Fitting a nanobody to a CoA-binding domain

A protein surface that mixes oily side chains, charges and exposed backbone poses an awkward chemical problem. A binder has to cover the oily parts while compensating any polar group it takes away from water. The site here, on a CoA-binding domain-containing protein from Clostridium, spreads that mixture across helices, strands and loops.

The target sequence: MNLESIYSEEITWAVIGDILNKEKYAYKILKNFENKGYNVVGVTPYDEIDGEMKELKDIDLNIEGVNLCVSPSKGYENLFNDTNHKIKYVIAQPGARSEKIKELCKDRGIEYIEACTLVTLIKKNRI

The starting nanobody: QVQLQESGGGLVQAGGSLRLSCAASERLSSISSIGWFRQAPGREREFLAQIRFKLDKAYYAESVKDRTTISRDNAKNTVYLEMNNLNADDTGIYFCAASDIGVYGAGRAFEYWGQGTQVTVSS

Predicted starting complex, target first:
């Protein structure tokens, strides 16, 4: 499955990462999703960042896709603890990838993809 | 450089309702979200509700969601907070705030704040 095709679907995304830091890729990905009109929400699983939406499981939206922009251990924990959503896609950014996450996704029937979301979003026009 | 101005505060009887307005200096379409917070004397500021304009989606703090509504009027660049069944614990200064990113309930994500409007609930 190519990432352009996935980003043509009308689904709701979560971006997991340091989304309050404008210098980080998680912030840039979230802003690109928003600017292109995607249904998206940020999740910040860092203890030192004050936010009510710290875990994927706590999001009261129908989340179907996840962009991982955190360390593999934090990404794994966030996905493992989520029993509330029927996730279809997990897109792991550089630095967020692991075999453990891939195995979790396989066990749950989730399509695990290692790709660069920001590059794909920059090329994609959305009306 | 969004400027925000709250209005509609004042004295309200217990069991009554409030309707606050937050007027923005820019079109709402240029803002990611506006939220409402409140601060009672001697307490920390507390998140109440937030609306994401592009998603047209509202989020509410669990403690108030059953009696609170956030809404908007794009033509007036204004966001409203309605809260019903008020009690003395609802007394405080109510603030609206604007954010450039789609994170809910995180006060640090809000860069622009109004000056606040006092709501006092009497019995």
């Amino acid at each position: 499955m190519n990432l352009e095709s996935i980003y043509s679907e009308e689904i709701t995304w979560a971006v997991i990462g340091d989304i309050l830091n404008k210098e980080k890729y998680a912030y840039k990905i979230l802003k690109n999703f928003e600017n292109k009109g995607y249904n998206v929400v940020g999740v910040t699983p860092y203890d030192e960042i004050d936010g009510e939406m710290k875990e994927l499981k706590d999001i009261d939206l129908n989340i179907e896709g996840v962009n991982l922009c955190v360390s593999p251990s934090k990404g794994y924990e966030n996905l493992f603890n989520d029993t509330n959503h029927k996730i279809k896609y997990v897109i792991a950014q550089p630095g967020a990838r692991s075999e453990k996450i891939k195995e979790l996704c396989k066990d749950r029937g989730i399509e695990y993809i290692e790709a660069c979301t920001l590059v794909t979003l920059i090329k994609k026009n959305r009306i | 450089q969004v400027q925000l101005q709250e209005s509609g505060g004042g004295l309200v009887q217990a069991g009554g309702s409030l309707r606050l307005s937050c007027a923005a200096s820019e079109r709402l379409s240029s803002i990611s979200s506006i939220g409402w917070f409140r601060q009672a004397p001697g307490r920390e500021r507390e998140f109440l509700a937030q609306i994401r304009f592009k998603l047209d989606k509202a989020y509410y703090a669990e403690s108030v969601k059953d009696r609170t509504t956030i809404s908007r009027d794009n033509a007036k660049n204004t966001v409203y907070l309605e809260m019903n069944n008020l009690n003395a614990d609802d007394t405080g200064i109510y603030f609206c705030a604007a954010s450039d990113i789609g994170v809910y309930g995180a006060g640090r994500a809000f860069e622009y704040w109004g000056q606040g409007t006092q709501v006092t609930v009497s019995s």

Residues are numbered sequentially along each chain, not by an antibody scheme. All structures and outcomes here are unverified computational predictions, not measurements.

The nanobody starts out making contact through its CDR2 and CDR3 loops. Each step tests one replacement against the incumbent, the best design so far.

Problem: Is proline in place of the binder's Ile101 worth having?

Solution: Probably not; binding is predicted to fall sharply. Ile101, in CDR3, rests against the target's helical Tyr27, and the proline variant has no dependable pose. Proline shortens the hydrophobic reach and constrains the backbone, and either could be responsible.

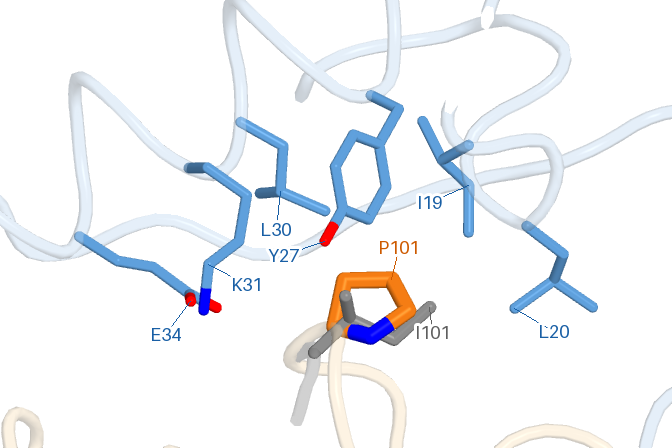
Proline (orange) in place of Ile101 (gray), with target residues including Tyr27, Leu30 and Lys31 in blue. These views use one predicted model apiece and draw its polar contacts as dashes; the discussion ignores those that don't recur across predictions.

Problem: What does tyrosine in place of the binder's Asp100 do to the strength of the complex?

Solution: It weakens it, by prediction. This CDR3 aspartate hydrogen-bonds through its backbone to the target's Lys31. Tyrosine could in principle do the same, but no reliable pose emerges, suggesting that the side chain matters too.

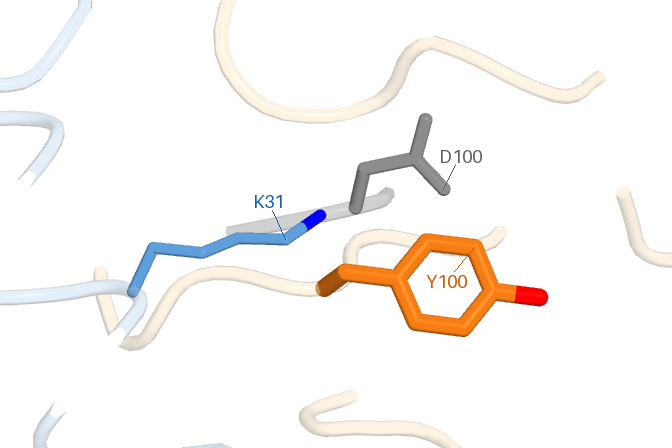
Tyrosine in place of Asp100, beside the target's Lys31.

Problem: With threonine in place of Asp100, does the binder hold on any differently?

Solution: Yes, it is expected to lose much of its hold. The backbone bond to the target's Lys31 gives way to an uncertain pose. Threonine and tyrosine both remove a negative charge, which may be useful near that lysine.

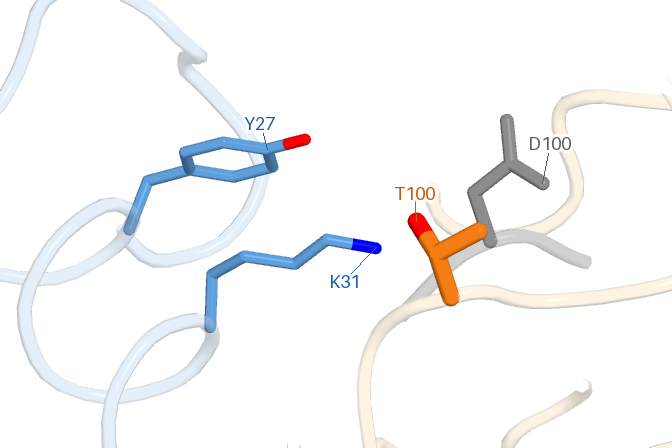
Threonine in place of Asp100, with the target's Tyr27 and Lys31.

Problem: Would leucine in place of the binder's Arg52 pay off?

Solution: Probably, yes; a gain in binding is predicted. In CDR2, Arg52 forms a salt bridge with the target's Glu34 and a hydrogen bond to the backbone of Val40, whereas leucine merely grazes Val41. Meanwhile, the binder's Lys57 gains packing and a hydrogen bond to the backbone of the target's Asp60, and its Arg108 leaves Ile49. Perhaps removing a long, charged side chain lets the loop settle better. Leu52 joins the incumbent.

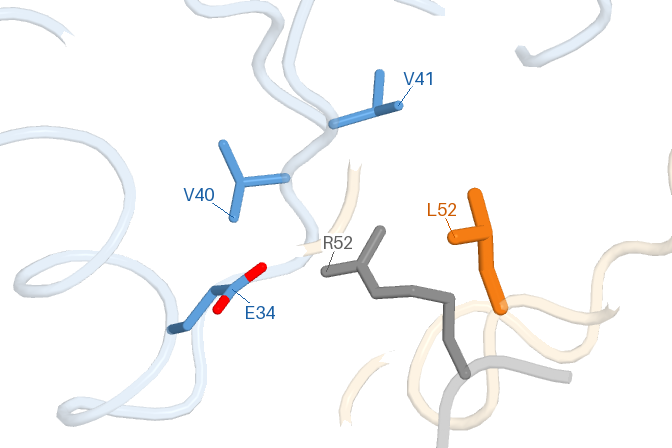
Leucine in place of Arg52, near the target's Glu34, Val40 and Val41.

Problem: How does tyrosine in place of the binder's Val103 affect the complex?

Solution: It is predicted to weaken it. Val103, in CDR3, sits against the target's Ile19 and Gly42. Tyrosine keeps these and reaches Leu20, Thr44 and Ile49 as well. Wider contact brings no benefit, possibly because the ring crowds a spot suited to valine.

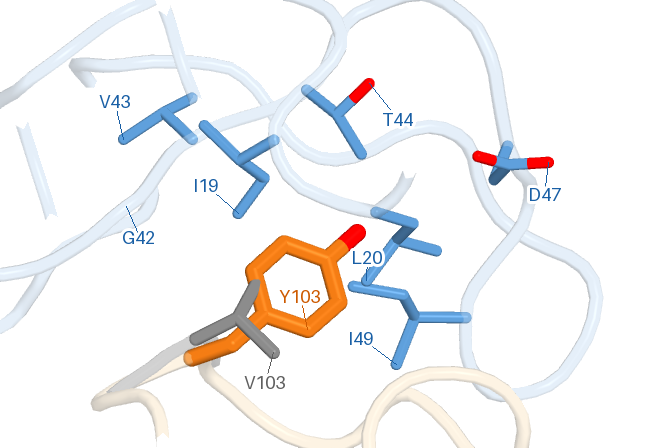
Tyrosine in place of Val103, among the target's Ile19, Leu20, Gly42, Thr44 and Ile49.

Problem: Does proline in place of the binder's Tyr104 change its grip?

Solution: Yes, the modelled grip improves. The CDR3 tyrosine lies against the target's Ile49 and Lys54, while proline packs against Val41 on a strand. Its compact ring suits a hydrophobic neighbor and may also steady the loop. Pro104 is carried forward with Leu52.

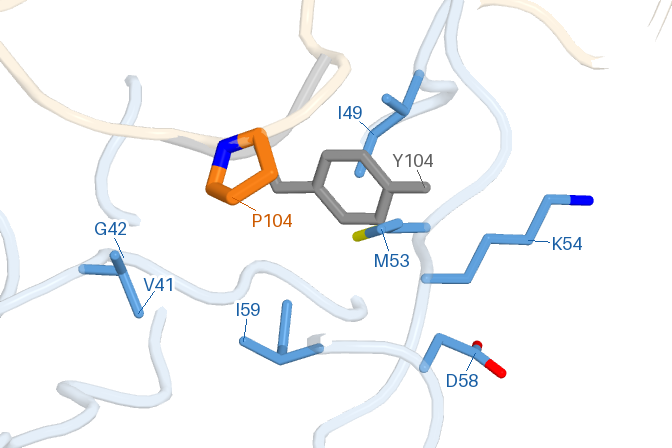
Proline in place of Tyr104, with the target's Val41, Ile49 and Lys54.

Problem: Is there anything to gain from glycine in place of the binder's Arg108?

Solution: Not for binding; no real change is expected. This CDR3 arginine leans on the target's Leu20 and forms a salt bridge with Asp47, while glycine only brushes Leu20. The charge pair seems dispensable, perhaps because water competes for it. The incumbent keeps arginine.

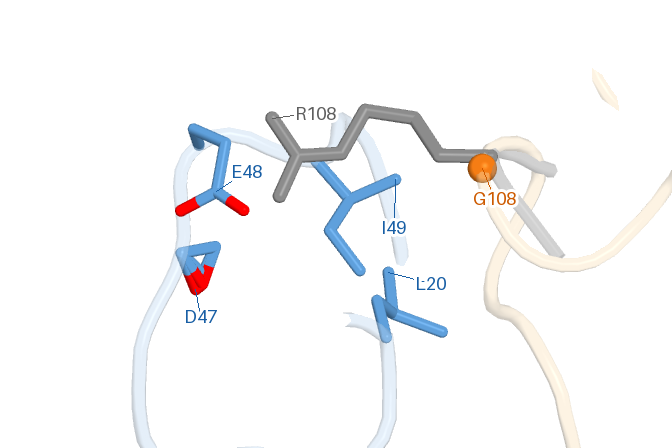
Glycine in place of Arg108, near the target's Leu20 and Asp47.

Problem: What happens to the complex with tyrosine in place of the binder's Ser32?

Solution: It is expected to weaken. Ser32, in CDR1, hydrogen-bonds to the target's Glu34. Tyrosine packs against that glutamate and bonds to Asn35 instead, while the binder's Ala61 picks up contact with the target's Asp50. Covering a carboxylate while withdrawing its hydrogen-bond partner may be the cost.

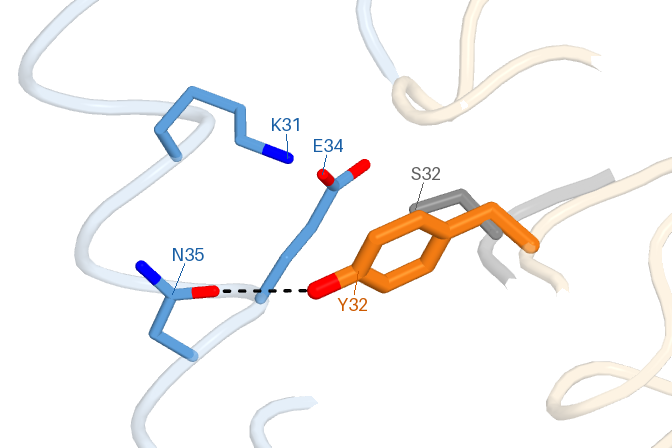
Tyrosine in place of Ser32, beside the target's Glu34 and Asn35.

Problem: If we put glycine in place of the binder's Leu55, is its hold any different?

Solution: Yes, the predicted hold is far poorer. Leu55, in CDR2, nestles against the target's Asn39 and Leu61, and with glycine the binder cannot be placed with confidence. Losing the side chain presumably removes a hydrophobic anchor.

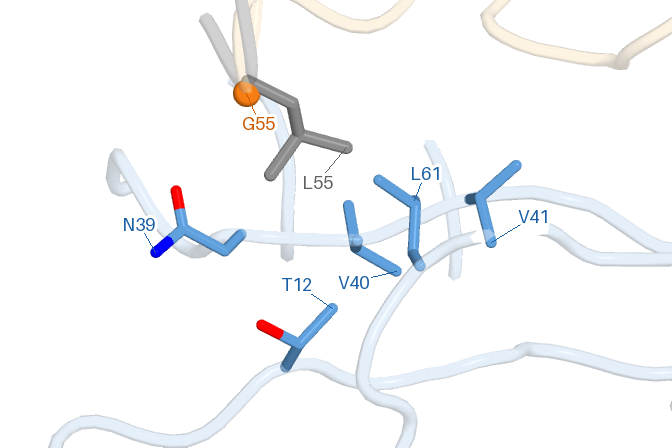
Glycine in place of Leu55, facing the target's Asn39 and Leu61.

Problem: Is tyrosine in place of the binder's Ala109 worthwhile?

Solution: Probably not; a steep drop in binding is predicted. The CDR3 alanine just reaches the target's Leu20, whereas tyrosine packs against Leu20 and Ile49. These look like reasonable partners for a ring, so the contacts do not explain the loss.

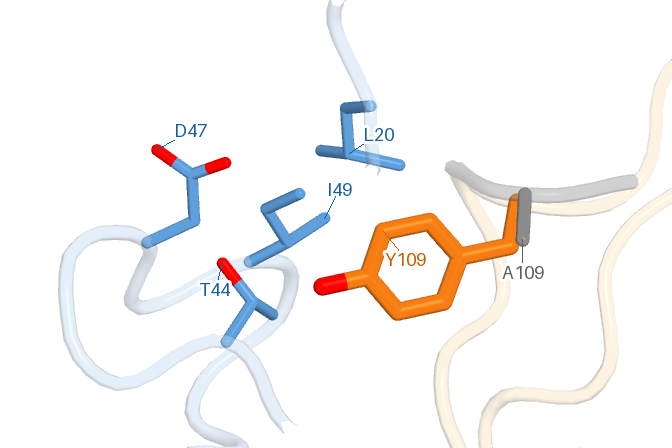
Tyrosine in place of Ala109, with the target's Leu20 and Ile49.

Problem: What does arginine in place of the binder's Lys54 do for binding strength?

Solution: Nothing notable, by prediction. The CDR2 lysine lies against the target's Gly37, and arginine extends that contact to Tyr38. Both are long and positive, and this target loop appears to accept either. Lysine stays.

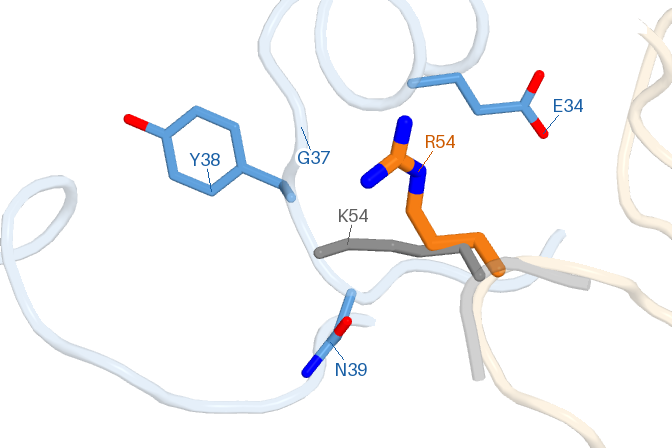
Arginine in place of the binder's Lys54, near the target's Gly37 and Tyr38.

Problem: Does alanine in place of the binder's Gly102 alter how it holds the target?

Solution: Yes, it is predicted to hold on better. Both residues use their backbone at this CDR3 position to hydrogen-bond with the target's Glu34 and the backbone of Gly42. The contacts are unchanged, so one inference is that a methyl group helps hold the loop in its bound shape. Ala102 enters the incumbent alongside Leu52 and Pro104.

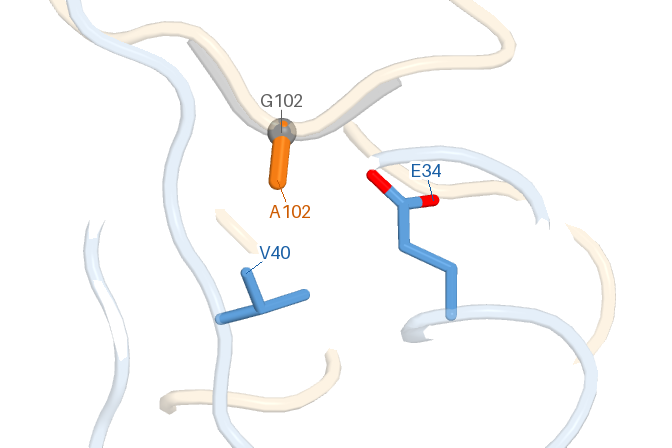
Alanine in place of Gly102, beside the target's Glu34 and Val40.

Problem: Would the binder benefit from methionine in place of Leu55?

Solution: Not in binding, which is expected to stay about level. Methionine preserves the packing against the target's Asn39 and Leu61 and adds Val40, while the binder's Lys54 gains a hydrogen bond to Asn39. A flexible hydrophobic chain seems an adequate substitute, but the incumbent retains leucine.

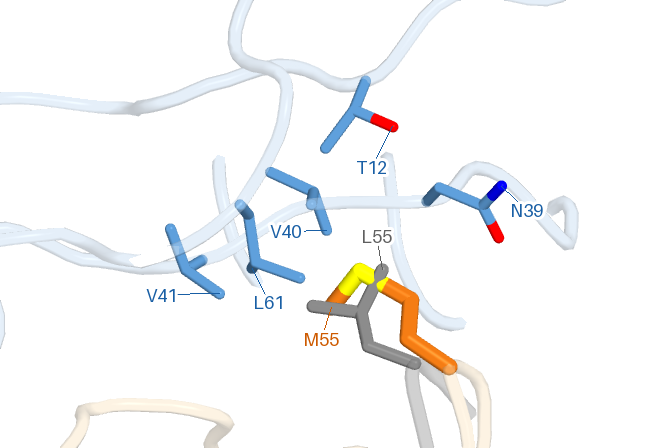
Methionine in place of Leu55, with the target's Asn39, Val40 and Leu61.

Problem: How strong is the complex with isoleucine in place of the binder's Leu55?

Solution: Much weaker, the prediction says. Isoleucine still meets the target's Asn39 and Leu61, although the binder's Asp100 loses a hydrogen bond that it makes to Tyr27 in the incumbent. Unlike leucine and methionine, isoleucine branches right beside the backbone, which may spoil the fit.

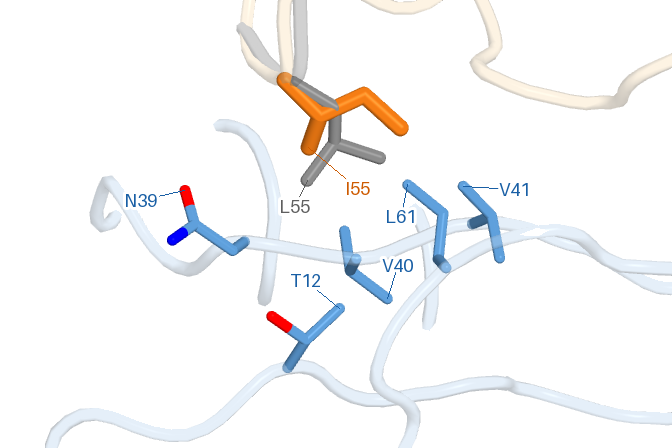
Isoleucine in place of Leu55, facing the target's Asn39 and Leu61.

Problem: Swap in proline in place of the binder's Gly105, and does the grip change?

Solution: Yes, it is expected to loosen. This CDR3 glycine skims the target's Ile49 and Lys54, and proline only Ile49. The binder's Asp100 gains a salt bridge with the target's Lys22, while its Arg108 slips off Leu20. The loop may need a backbone shape that proline cannot adopt.

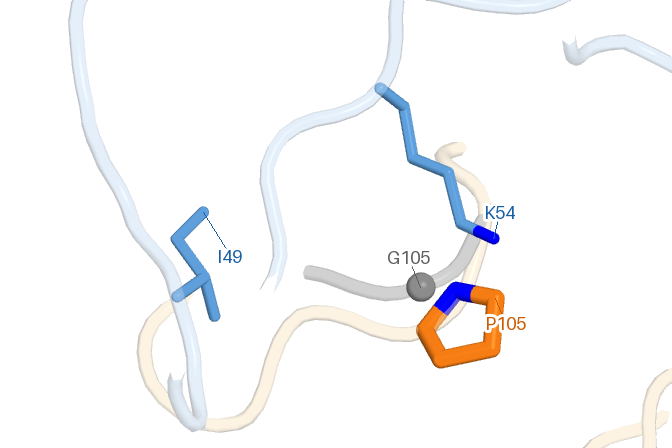
Proline in place of Gly105, near the target's Ile49 and Lys54.

Problem: Is alanine in place of the binder's Leu55 worth making?

Solution: Probably not; predicted binding falls a long way. Alanine keeps contact with the target's Leu61 but loses Asn39. The binder's Pro104 gains contact with the target's Ile59, and the bond from Asp100 to Tyr27 disappears. Like glycine, alanine is probably too short to fill this space.

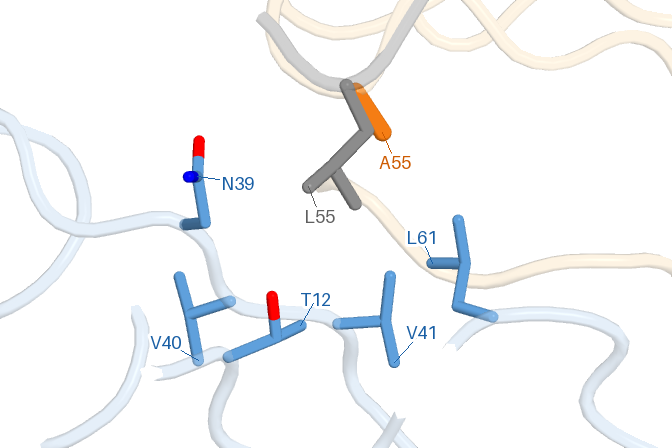
Alanine in place of Leu55, with the target's Asn39 and Leu61.

Problem: What does tryptophan in place of the binder's Ala102 do to the complex?

Solution: It weakens it greatly, as modelled. The backbone bonds to the target's Glu34 and Gly42 survive, and the ring adds packing against Glu34 and Val40, but the binder's Asp100 lets go of Tyr27. Such bulk probably strains a close fit.

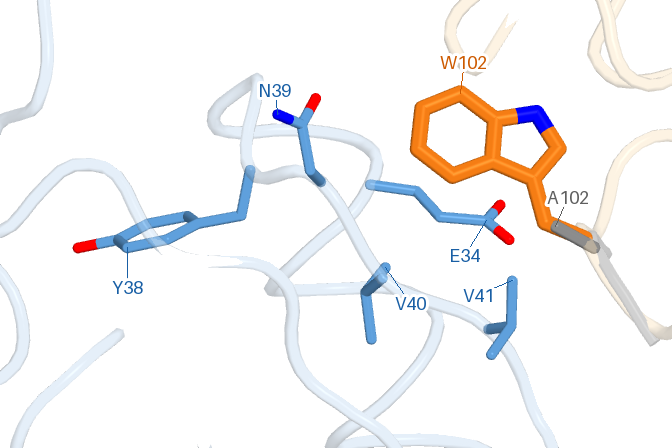
Tryptophan in place of Ala102, beside the target's Glu34 and Val40.

Problem: With threonine in place of Ala102, does the binder hold on differently?

Solution: Not really; the predicted hold is much as before. Threonine keeps the backbone bonds, adds a hydrogen bond to the target's Glu34 and packs against Val41, so a modest side chain apparently fits. The binder's Lys54 gains a bond to Asn39, and its Asp100 again loses Tyr27, suggesting that this loss alone cannot explain the earlier large drops. Alanine stays.

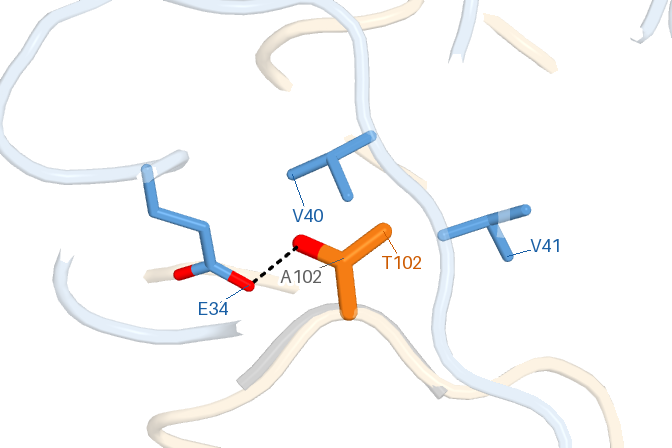
Threonine in place of Ala102, with the target's Glu34 and Val41.

The best design overall carries Leu52, Ala102 and Pro104. It is predicted to bind far better than the starting nanobody, with a confidently modelled interface.

The final sequence: QVQLQESGGGLVQAGGSLRLSCAASERLSSISSIGWFRQAPGREREFLAQILFKLDKAYYAESVKDRTTISRDNAKNTVYLEMNNLNADDTGIYFCAASDIAVPGAGRAFEYWGQGTQVTVSS

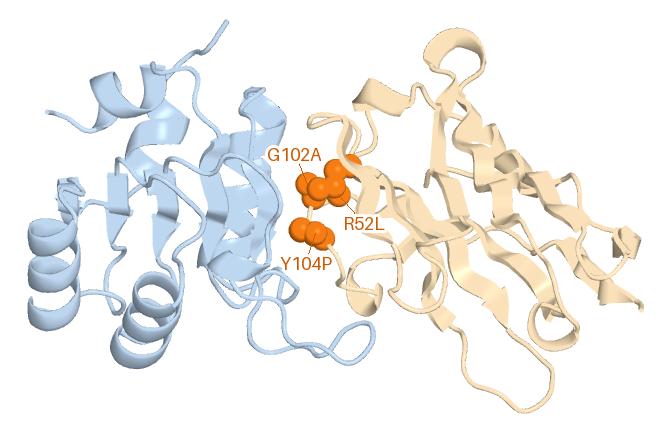
The final complex, with the target pale blue, the binder pale orange and the side chains that differ from the start as orange spheres.

The predictions favor a compact CDR3 whose backbone at position 102 bonds to the target's Glu34 and Gly42, with alanine or threonine as the side chain. Around it, they favor the binder's Asp100 near the target's Tyr27 and Lys31, Ile101 against that same helix, Val103 against Ile19, Pro104 against Val41, and glycine at 105.

In CDR2, they favor leucine over arginine at 52, and leucine or methionine at 55 to meet the target's Asn39 and Leu61. In CDR1, serine offers Glu34 a small polar partner. The binder's Lys57 and Glu111 pair with the target's Asp60 and Lys22, though neither is tested directly, and a salt bridge from Arg108 appears optional.

The predictions argue against large aromatics at binder positions 32, 100, 102, 103 and 109, threonine at 100, proline at 101 or 105, and short side chains or isoleucine at 55. On this surface, they favor a close fit over extra bulk.